# Fitting a helical minibinder to a partly oily, partly polar surface

How can a binder cover a strip of leucines and alanines while also satisfying the hydroxyls, carboxylates and backbone groups beside it? Burying nonpolar surface is usually favorable, but polar groups stripped of water need new partners. That is the problem posed by this largely helical site on the anaerobic benzoate catabolism transcriptional regulator from Actinomycetota.

Target sequence: MSGNADREYVIRGPQSFGMALREFRLRRGLTQAELAKTSGLHRSYLSELERGSTTDAVRYLVLACRALDLEIVLRPREGARKNGA

Starting minibinder, 93 residues: DLEKELMDFKLAFKLFELILEAIKDIDIKIAFVKIFAKIFNKPMKKFIKRVKKEVKKKGKDKESVEILKRAQKMYKDYKKKFKELLKELKKEE

A model of the two together, with the target as the first chain:
């Protein structure tokens, strides 16, 4: 986004999902606690998600998508680049 | 941690719903629901069996019983939602 060529994250598993989540959180200037509040997730769970700890949620989705030759890509929505906007 | 695993299933279903909305082809939508339900339901059933054993082992403490009740309700609700989704999508086929 801000001069980075790689604004998309292809989700291949828990680690790539966690990296994308952390990157987009930081670009919005949010702490994990702030994001947890607005998303309804527990803070410790969000921390584990960002670290790519063993979570089956992302694995189930990737497996189902691969069975259909689908790819999961995360990118910022257009116009959502400003902090707190 | 049982609470973490419960949150995992909840996240998986929320993400499933978002991805389903992004799929435009009706035949692919139906296939995605069927495949994801198979991948999702079996581990959740196994998780509930594990929580039942933990509740029995811990003497049915309040926290463990509450997690079990939430897990059972979620599983029942998700199974119903998969069936309803397939019925609605097949009407559009």

All structures and binding outcomes here come from computation, and none has been measured.

The binder meets the target with two helices. The first runs from target Tyr45 past Ala57 to Leu61, and the second lies along target Tyr60, Ala64 and Leu68. Each candidate carries swaps in the binder and is compared with the parent sequence, the best design so far.

## The two contact helices

What happens on changing aspartate 8 to tyrosine and isoleucine 28 to leucine? The candidate severely underperforms in silico. On the first helix, binder Asp8 hydrogen-bonds to target Tyr45 and the Asp56 backbone. Tyrosine gives up both bonds for one to target Glu48, while Leu28 on the second helix sits closer to target Leu68 and Leu70. The lost bonds are a plausible cause, though neither swap is isolated.

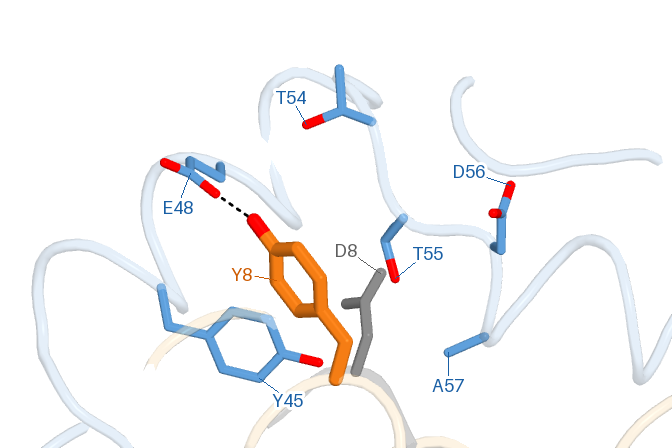
Aspartate 8 to tyrosine near target Tyr45, Glu48 and Asp56, with the old side chain gray, the new one orange and target residues blue. These views use one predicted model apiece and draw its polar contacts as dashes; the text counts only contacts that most of the models share.

How does the second helix take phenylalanine 32 to leucine with phenylalanine 36 to tryptophan? The pair is predicted to diminish binding. Position 32 loses target Cys65, position 36 loses Ala64, and nearby binder isoleucines let go of target Leu63 and Ala67. The bulkier indole may keep the helix from lying flush.

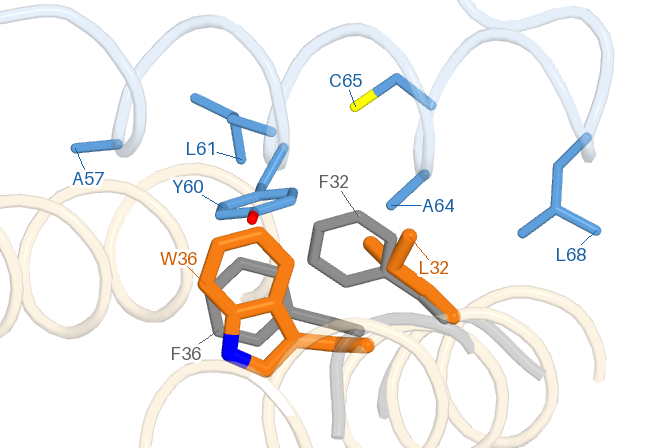
Phenylalanine 32 to leucine and phenylalanine 36 to tryptophan, by target Tyr60, Ala64 and Cys65.

What about leucine 11 to phenylalanine, on the first helix? This candidate outperforms the starting design in silico and becomes the parent sequence. Leucine touches target Tyr45, Leu49 and Ala57. The ring keeps the first two and trades Ala57 for target Phe17 and Leu41, which suggests a hydrophobic pocket that leucine only partly fills.

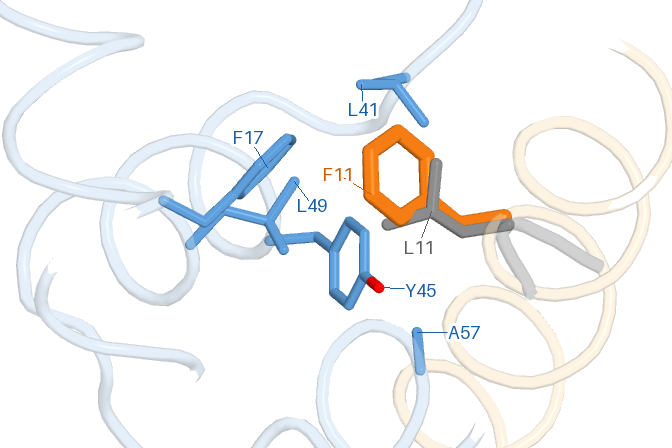
Leucine 11 to phenylalanine, among target Phe17, Leu41, Tyr45 and Leu49.

With Phe11 in place, what follows from aspartate 8 to glutamate and isoleucine 39 to lysine? Predicted binding diminishes sharply, and no reliable bound arrangement emerges. In the parent sequence, Asp8 bonds to target Tyr45, Thr55 and the backbone of Asp56 and Ala57, while binder Ile39 covers target Tyr60, Leu63 and Ala64. A longer acid could misalign those bonds, and lysine could put charge on an oily patch.

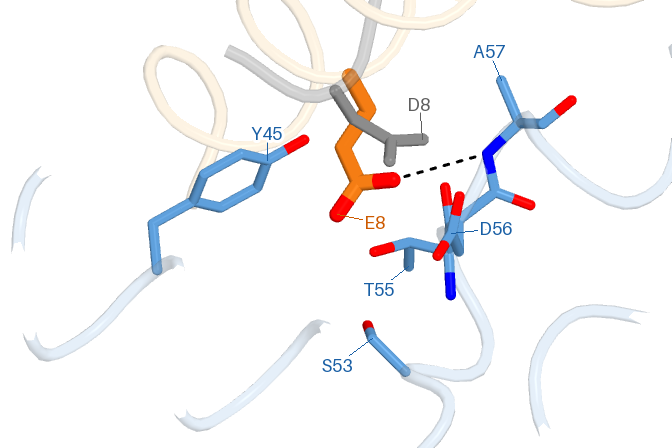
Aspartate 8 to glutamate, near target Tyr45, Thr55, Asp56 and Ala57.

How does alanine 12 to proline fare alongside isoleucine 28 to leucine? The candidate underperforms by a wide margin in silico and cannot be placed on the target with confidence. Binder Ala12 rests on target Ala57 from within the first helix. Proline lacks the amide hydrogen a helix needs, making it a likelier culprit than the peripheral Leu28.

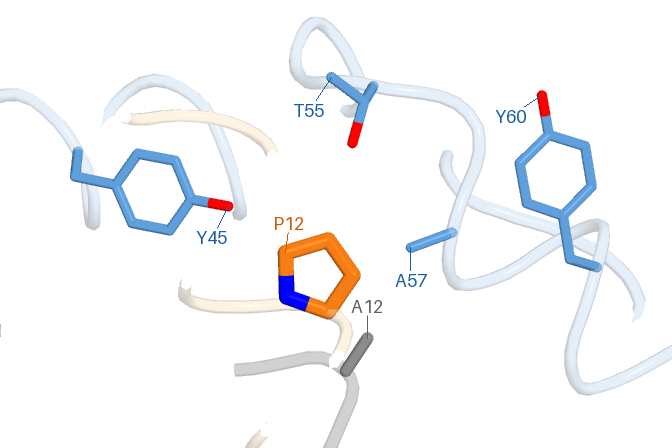
Alanine 12 to proline, beside target Ala57 and Tyr60.

## Around target Tyr60 and Leu61

What does isoleucine 19 to asparagine do? It is predicted to diminish binding. From the first helix, isoleucine reaches target Leu61, Cys65 and Ile72, whereas asparagine keeps only Leu61. New contacts by binder Phe11 and Leu15 do not compensate, perhaps because a polar amide is costly in these nonpolar surroundings.

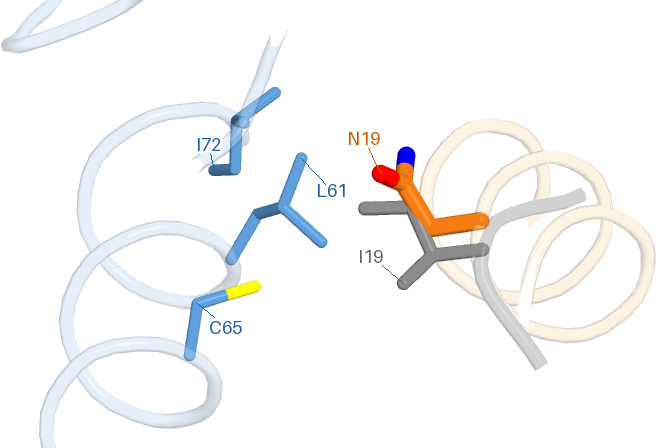
Isoleucine 19 to asparagine, with target Leu61, Cys65 and Ile72.

What comes of phenylalanine 9 to glutamine plus isoleucine 39 to leucine? In silico, the candidate underperforms the parent sequence. Binder Phe9 lies against target Tyr60, and glutamine finds no lasting partner. Binder Leu39 keeps the same target neighbors as isoleucine, so suspicion falls on the missing ring.

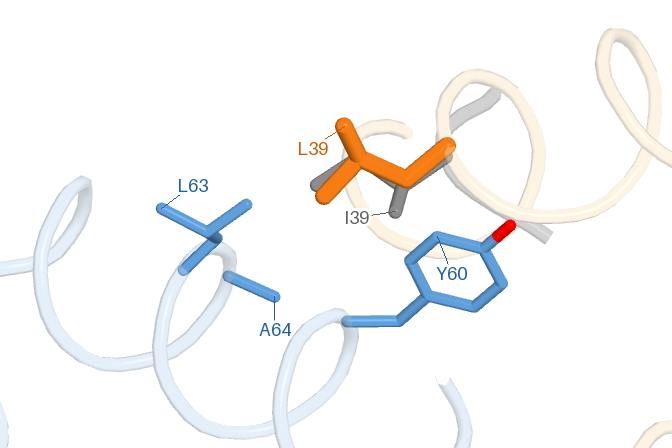
Isoleucine 39 to leucine, by target Tyr60, Leu63 and Ala64.

How does the first helix respond to leucine 15 to tyrosine and phenylalanine 16 to tyrosine? Together they greatly diminish predicted binding. Position 15 still meets target Leu61 and position 16 still only grazes it, so the contacts do not explain the result. Burying hydroxyls without partners is one possibility.

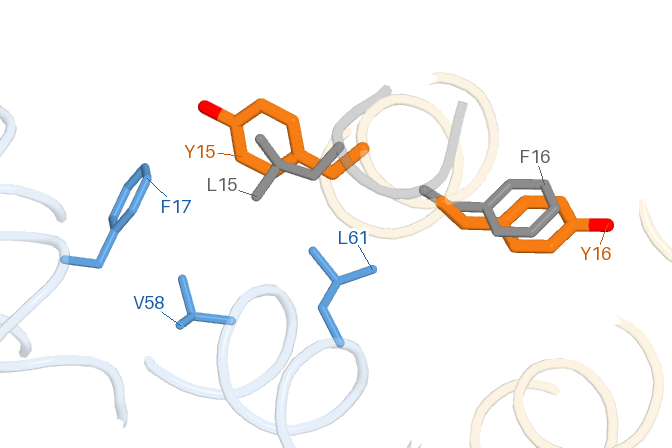
Leucine 15 to tyrosine and phenylalanine 16 to tyrosine, near target Phe17, Val58 and Leu61.

And phenylalanine 9 to glutamine by itself? The single swap underperforms in silico. Glutamine only brushes target Tyr60, and binder Ile19 loses target Cys65. This swap therefore carries a penalty without any change at position 39, probably because a flexible amide covers the tyrosine less well than an aromatic ring does.

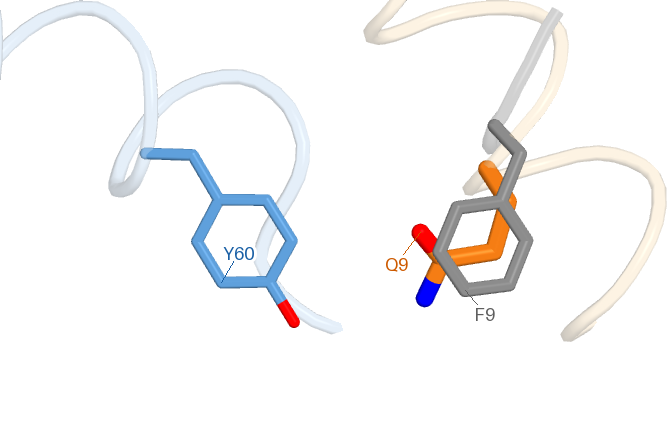
Phenylalanine 9 to glutamine, next to target Tyr60.

## Target Tyr45 and the neighboring loop

What results from aspartate 8 to glutamate with phenylalanine 36 to methionine? Binding is predicted to diminish steeply. Binder Glu8 makes none of aspartate's hydrogen bonds and sits near the negative charge of target Glu48. Binder Met36 retains target Leu61 but loses Tyr60 and Ala64. Both helices lose contacts, so the blame cannot be assigned to one swap.

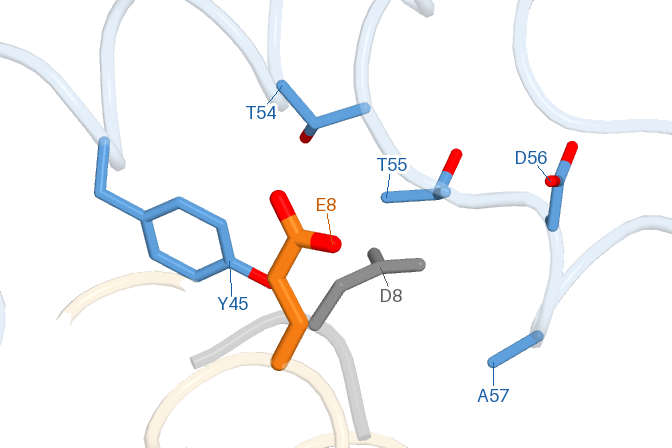
Aspartate 8 to glutamate, with target Tyr45, Thr55 and Asp56.

How do aspartate 8 to arginine and leucine 15 to phenylalanine work out? The candidate falls far short of the parent sequence in silico, with no trustworthy complex to inspect. Long, positive arginine is unlikely to reproduce aspartate's bonds, and a ring at position 15 may crowd target Leu61. Either could be responsible.

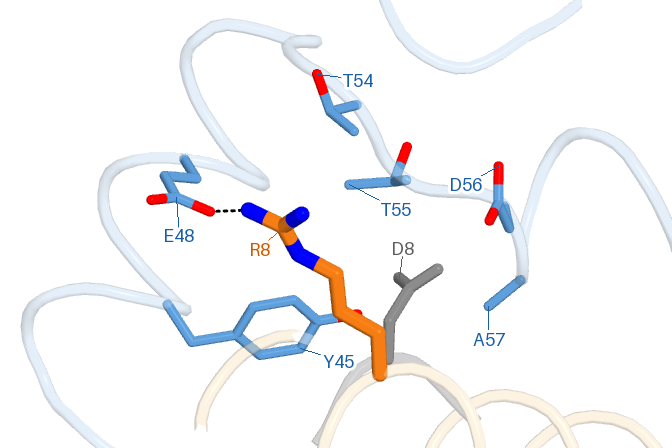
Aspartate 8 to arginine, near target Tyr45, Glu48 and Asp56.

What is the effect of phenylalanine 11 to valine with alanine 31 to methionine? The combination is predicted to diminish binding. Valine touches target Tyr45 and Ala57 but no longer reaches Phe17, Leu41 or Leu49. On the second helix, Met31 meets target Leu68 as alanine does, so the vacated pocket is the more likely cause.

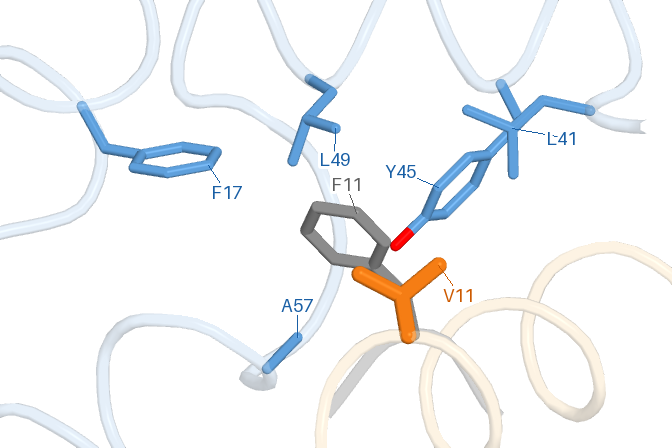
Phenylalanine 11 to valine, among target Phe17, Leu41, Tyr45 and Leu49.

## Along the strip from target Thr55 to Ile72

What happens with isoleucine 19 to alanine and arginine 50 to lysine? The pair is predicted to boost binding, and both swaps enter the parent sequence. Binder Ala19 merely skims target Leu61, and position 50 has no stable target contact before or after. Elsewhere, binder Phe11 gains target Ala57, binder Ala12 gains Tyr60, and binder Leu15 shifts from Leu61 to Phe17. A small nonpolar residue may let the first helix settle differently, but neither swap is tested alone.

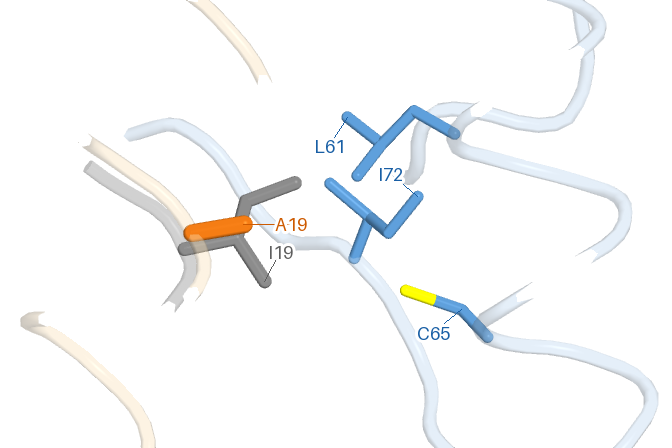
Isoleucine 19 to alanine, with target Leu61, Cys65 and Ile72.

How does this parent sequence take aspartate 8 to phenylalanine and phenylalanine 9 to isoleucine? The candidate underperforms heavily in silico. Binder Phe8 lies against target Thr54 and Thr55, but its ring cannot replace the hydrogen bonds, and binder Ile9 loses target Tyr60. Nonpolar contact seems a poor substitute for polar pairing at this loop.

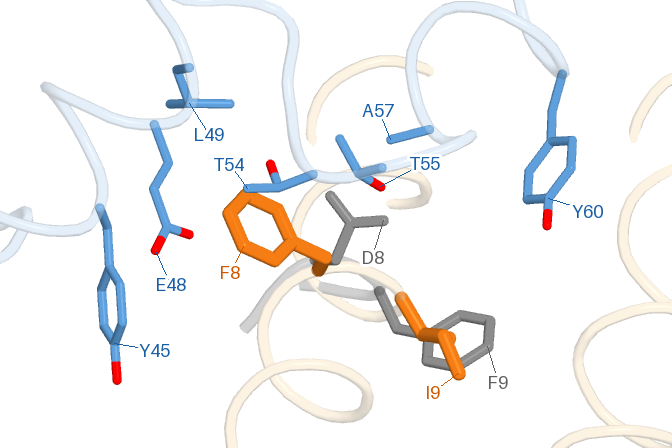
Aspartate 8 to phenylalanine and phenylalanine 9 to isoleucine, near target Thr54, Thr55 and Tyr60.

What does isoleucine 28 to valine change? Predicted binding stays about level, and the swap is not kept. Both branched side chains touch target Leu70, so the extra carbon appears dispensable. Binder Asp8 loses its bond to target Thr55 without evident cost.

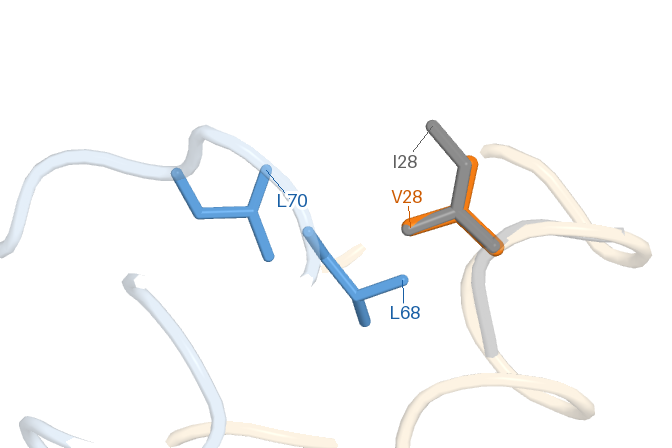
Isoleucine 28 to valine, beside target Leu68 and Leu70.

What about phenylalanine 32 to leucine alone? The candidate roughly matches the parent sequence in silico and is set aside. Leucine keeps target Ala64 and Leu68 but loses Leu61, which binder Ala19 now contacts. Binder Asp8 also loses its bonds to the target backbone, although it moves clear of the like charge on Asp56. The result hints that Trp36 causes the earlier paired loss, though the parent sequences differ.

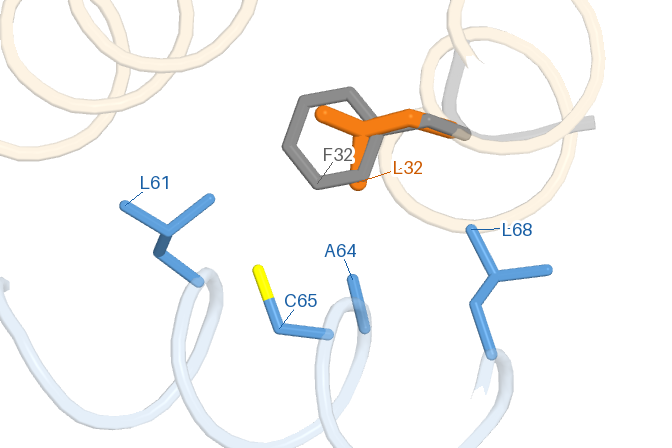
Phenylalanine 32 to leucine, by target Leu61, Ala64 and Leu68.

## The rim near target Glu48 and Tyr60

How does lysine 4 to aspartate fare, early in the first helix? It leaves predicted binding essentially unchanged, and lysine stays. A salt bridge to target Glu48 gives way to a hydrogen bond with target Ser44, and the two acids now lie close together. The bridge may be worth little, as is common for charges exposed to water.

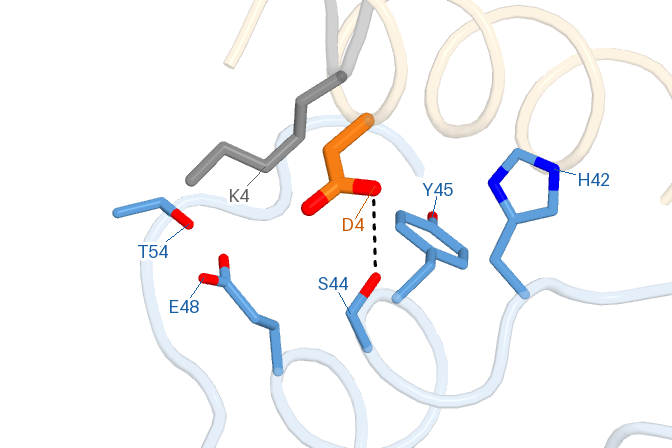
Lysine 4 to aspartate, near target Ser44 and Glu48.

What follows from lysine 4 to leucine with phenylalanine 40 to tyrosine? The candidate outperforms the parent sequence in silico, and both swaps are kept. Binder Leu4 abandons the salt bridge to rest on target Tyr45. On the second helix, Tyr40 sits against target Tyr60, which phenylalanine hardly reaches. Better coverage of either tyrosine could explain the gain.

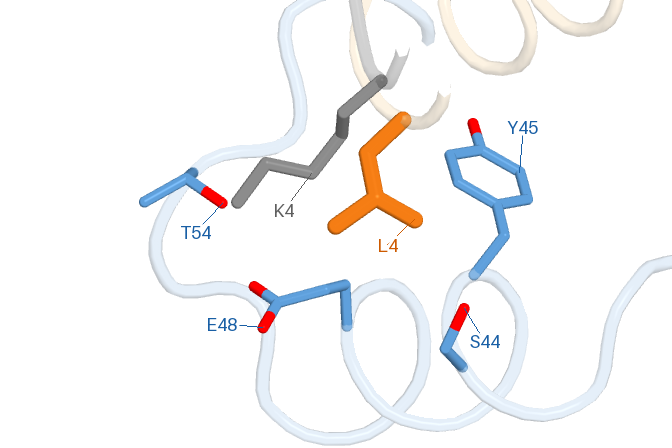
Lysine 4 to leucine, beside target Tyr45 and Glu48.

## The whole interface

That candidate is the best overall and far outperforms the starting design in silico. It carries leucine 11 to phenylalanine, isoleucine 19 to alanine, arginine 50 to lysine, lysine 4 to leucine and phenylalanine 40 to tyrosine.

Final sequence: DLELELMDFKFAFKLFELALEAIKDIDIKIAFVKIFAKIYNKPMKKFIKKVKKEVKKKGKDKESVEILKRAQKMYKDYKKKFKELLKELKKEE

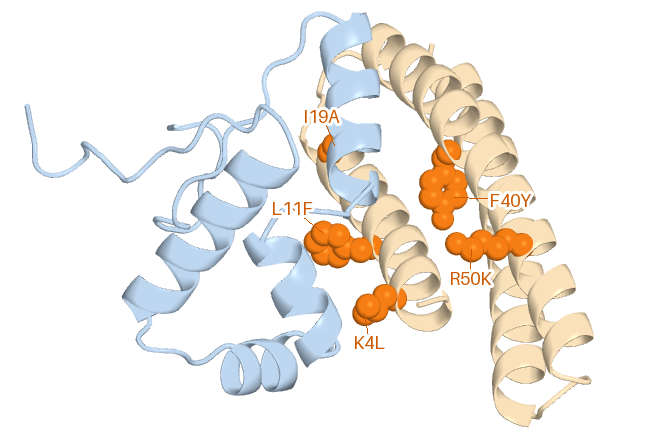
The final complex, with the target pale blue, the binder pale orange and side chains that differ from the start as orange spheres.

The predictions favor a short polar anchor amid well-fitted hydrophobic side chains. The anchor is binder Asp8, bonded to target Tyr45 and the backbone of Asp56 and Ala57. Every candidate replacing it fares far worse, even with glutamate, although each also carries a second swap. Single swaps support phenylalanine at binder position 11, for the pocket by target Phe17, Leu41 and Leu49, and at position 9, against target Tyr60.

The favored design also keeps binder Ala12, Leu15, Phe36 and Ile39 along the target helix from Ala57 to Ala64. Binder Leu4 with Tyr40, and Ala19 with Lys50, are supported only as pairs. Positions 28 and 32 tolerate somewhat smaller nonpolar residues, and position 4 needs no salt bridge. The predictions argue against polar amides at positions 9 and 19 and, less directly, against proline at 12, a small residue at 11, aromatic rings at 15, tryptophan or methionine at 36, and lysine at 39.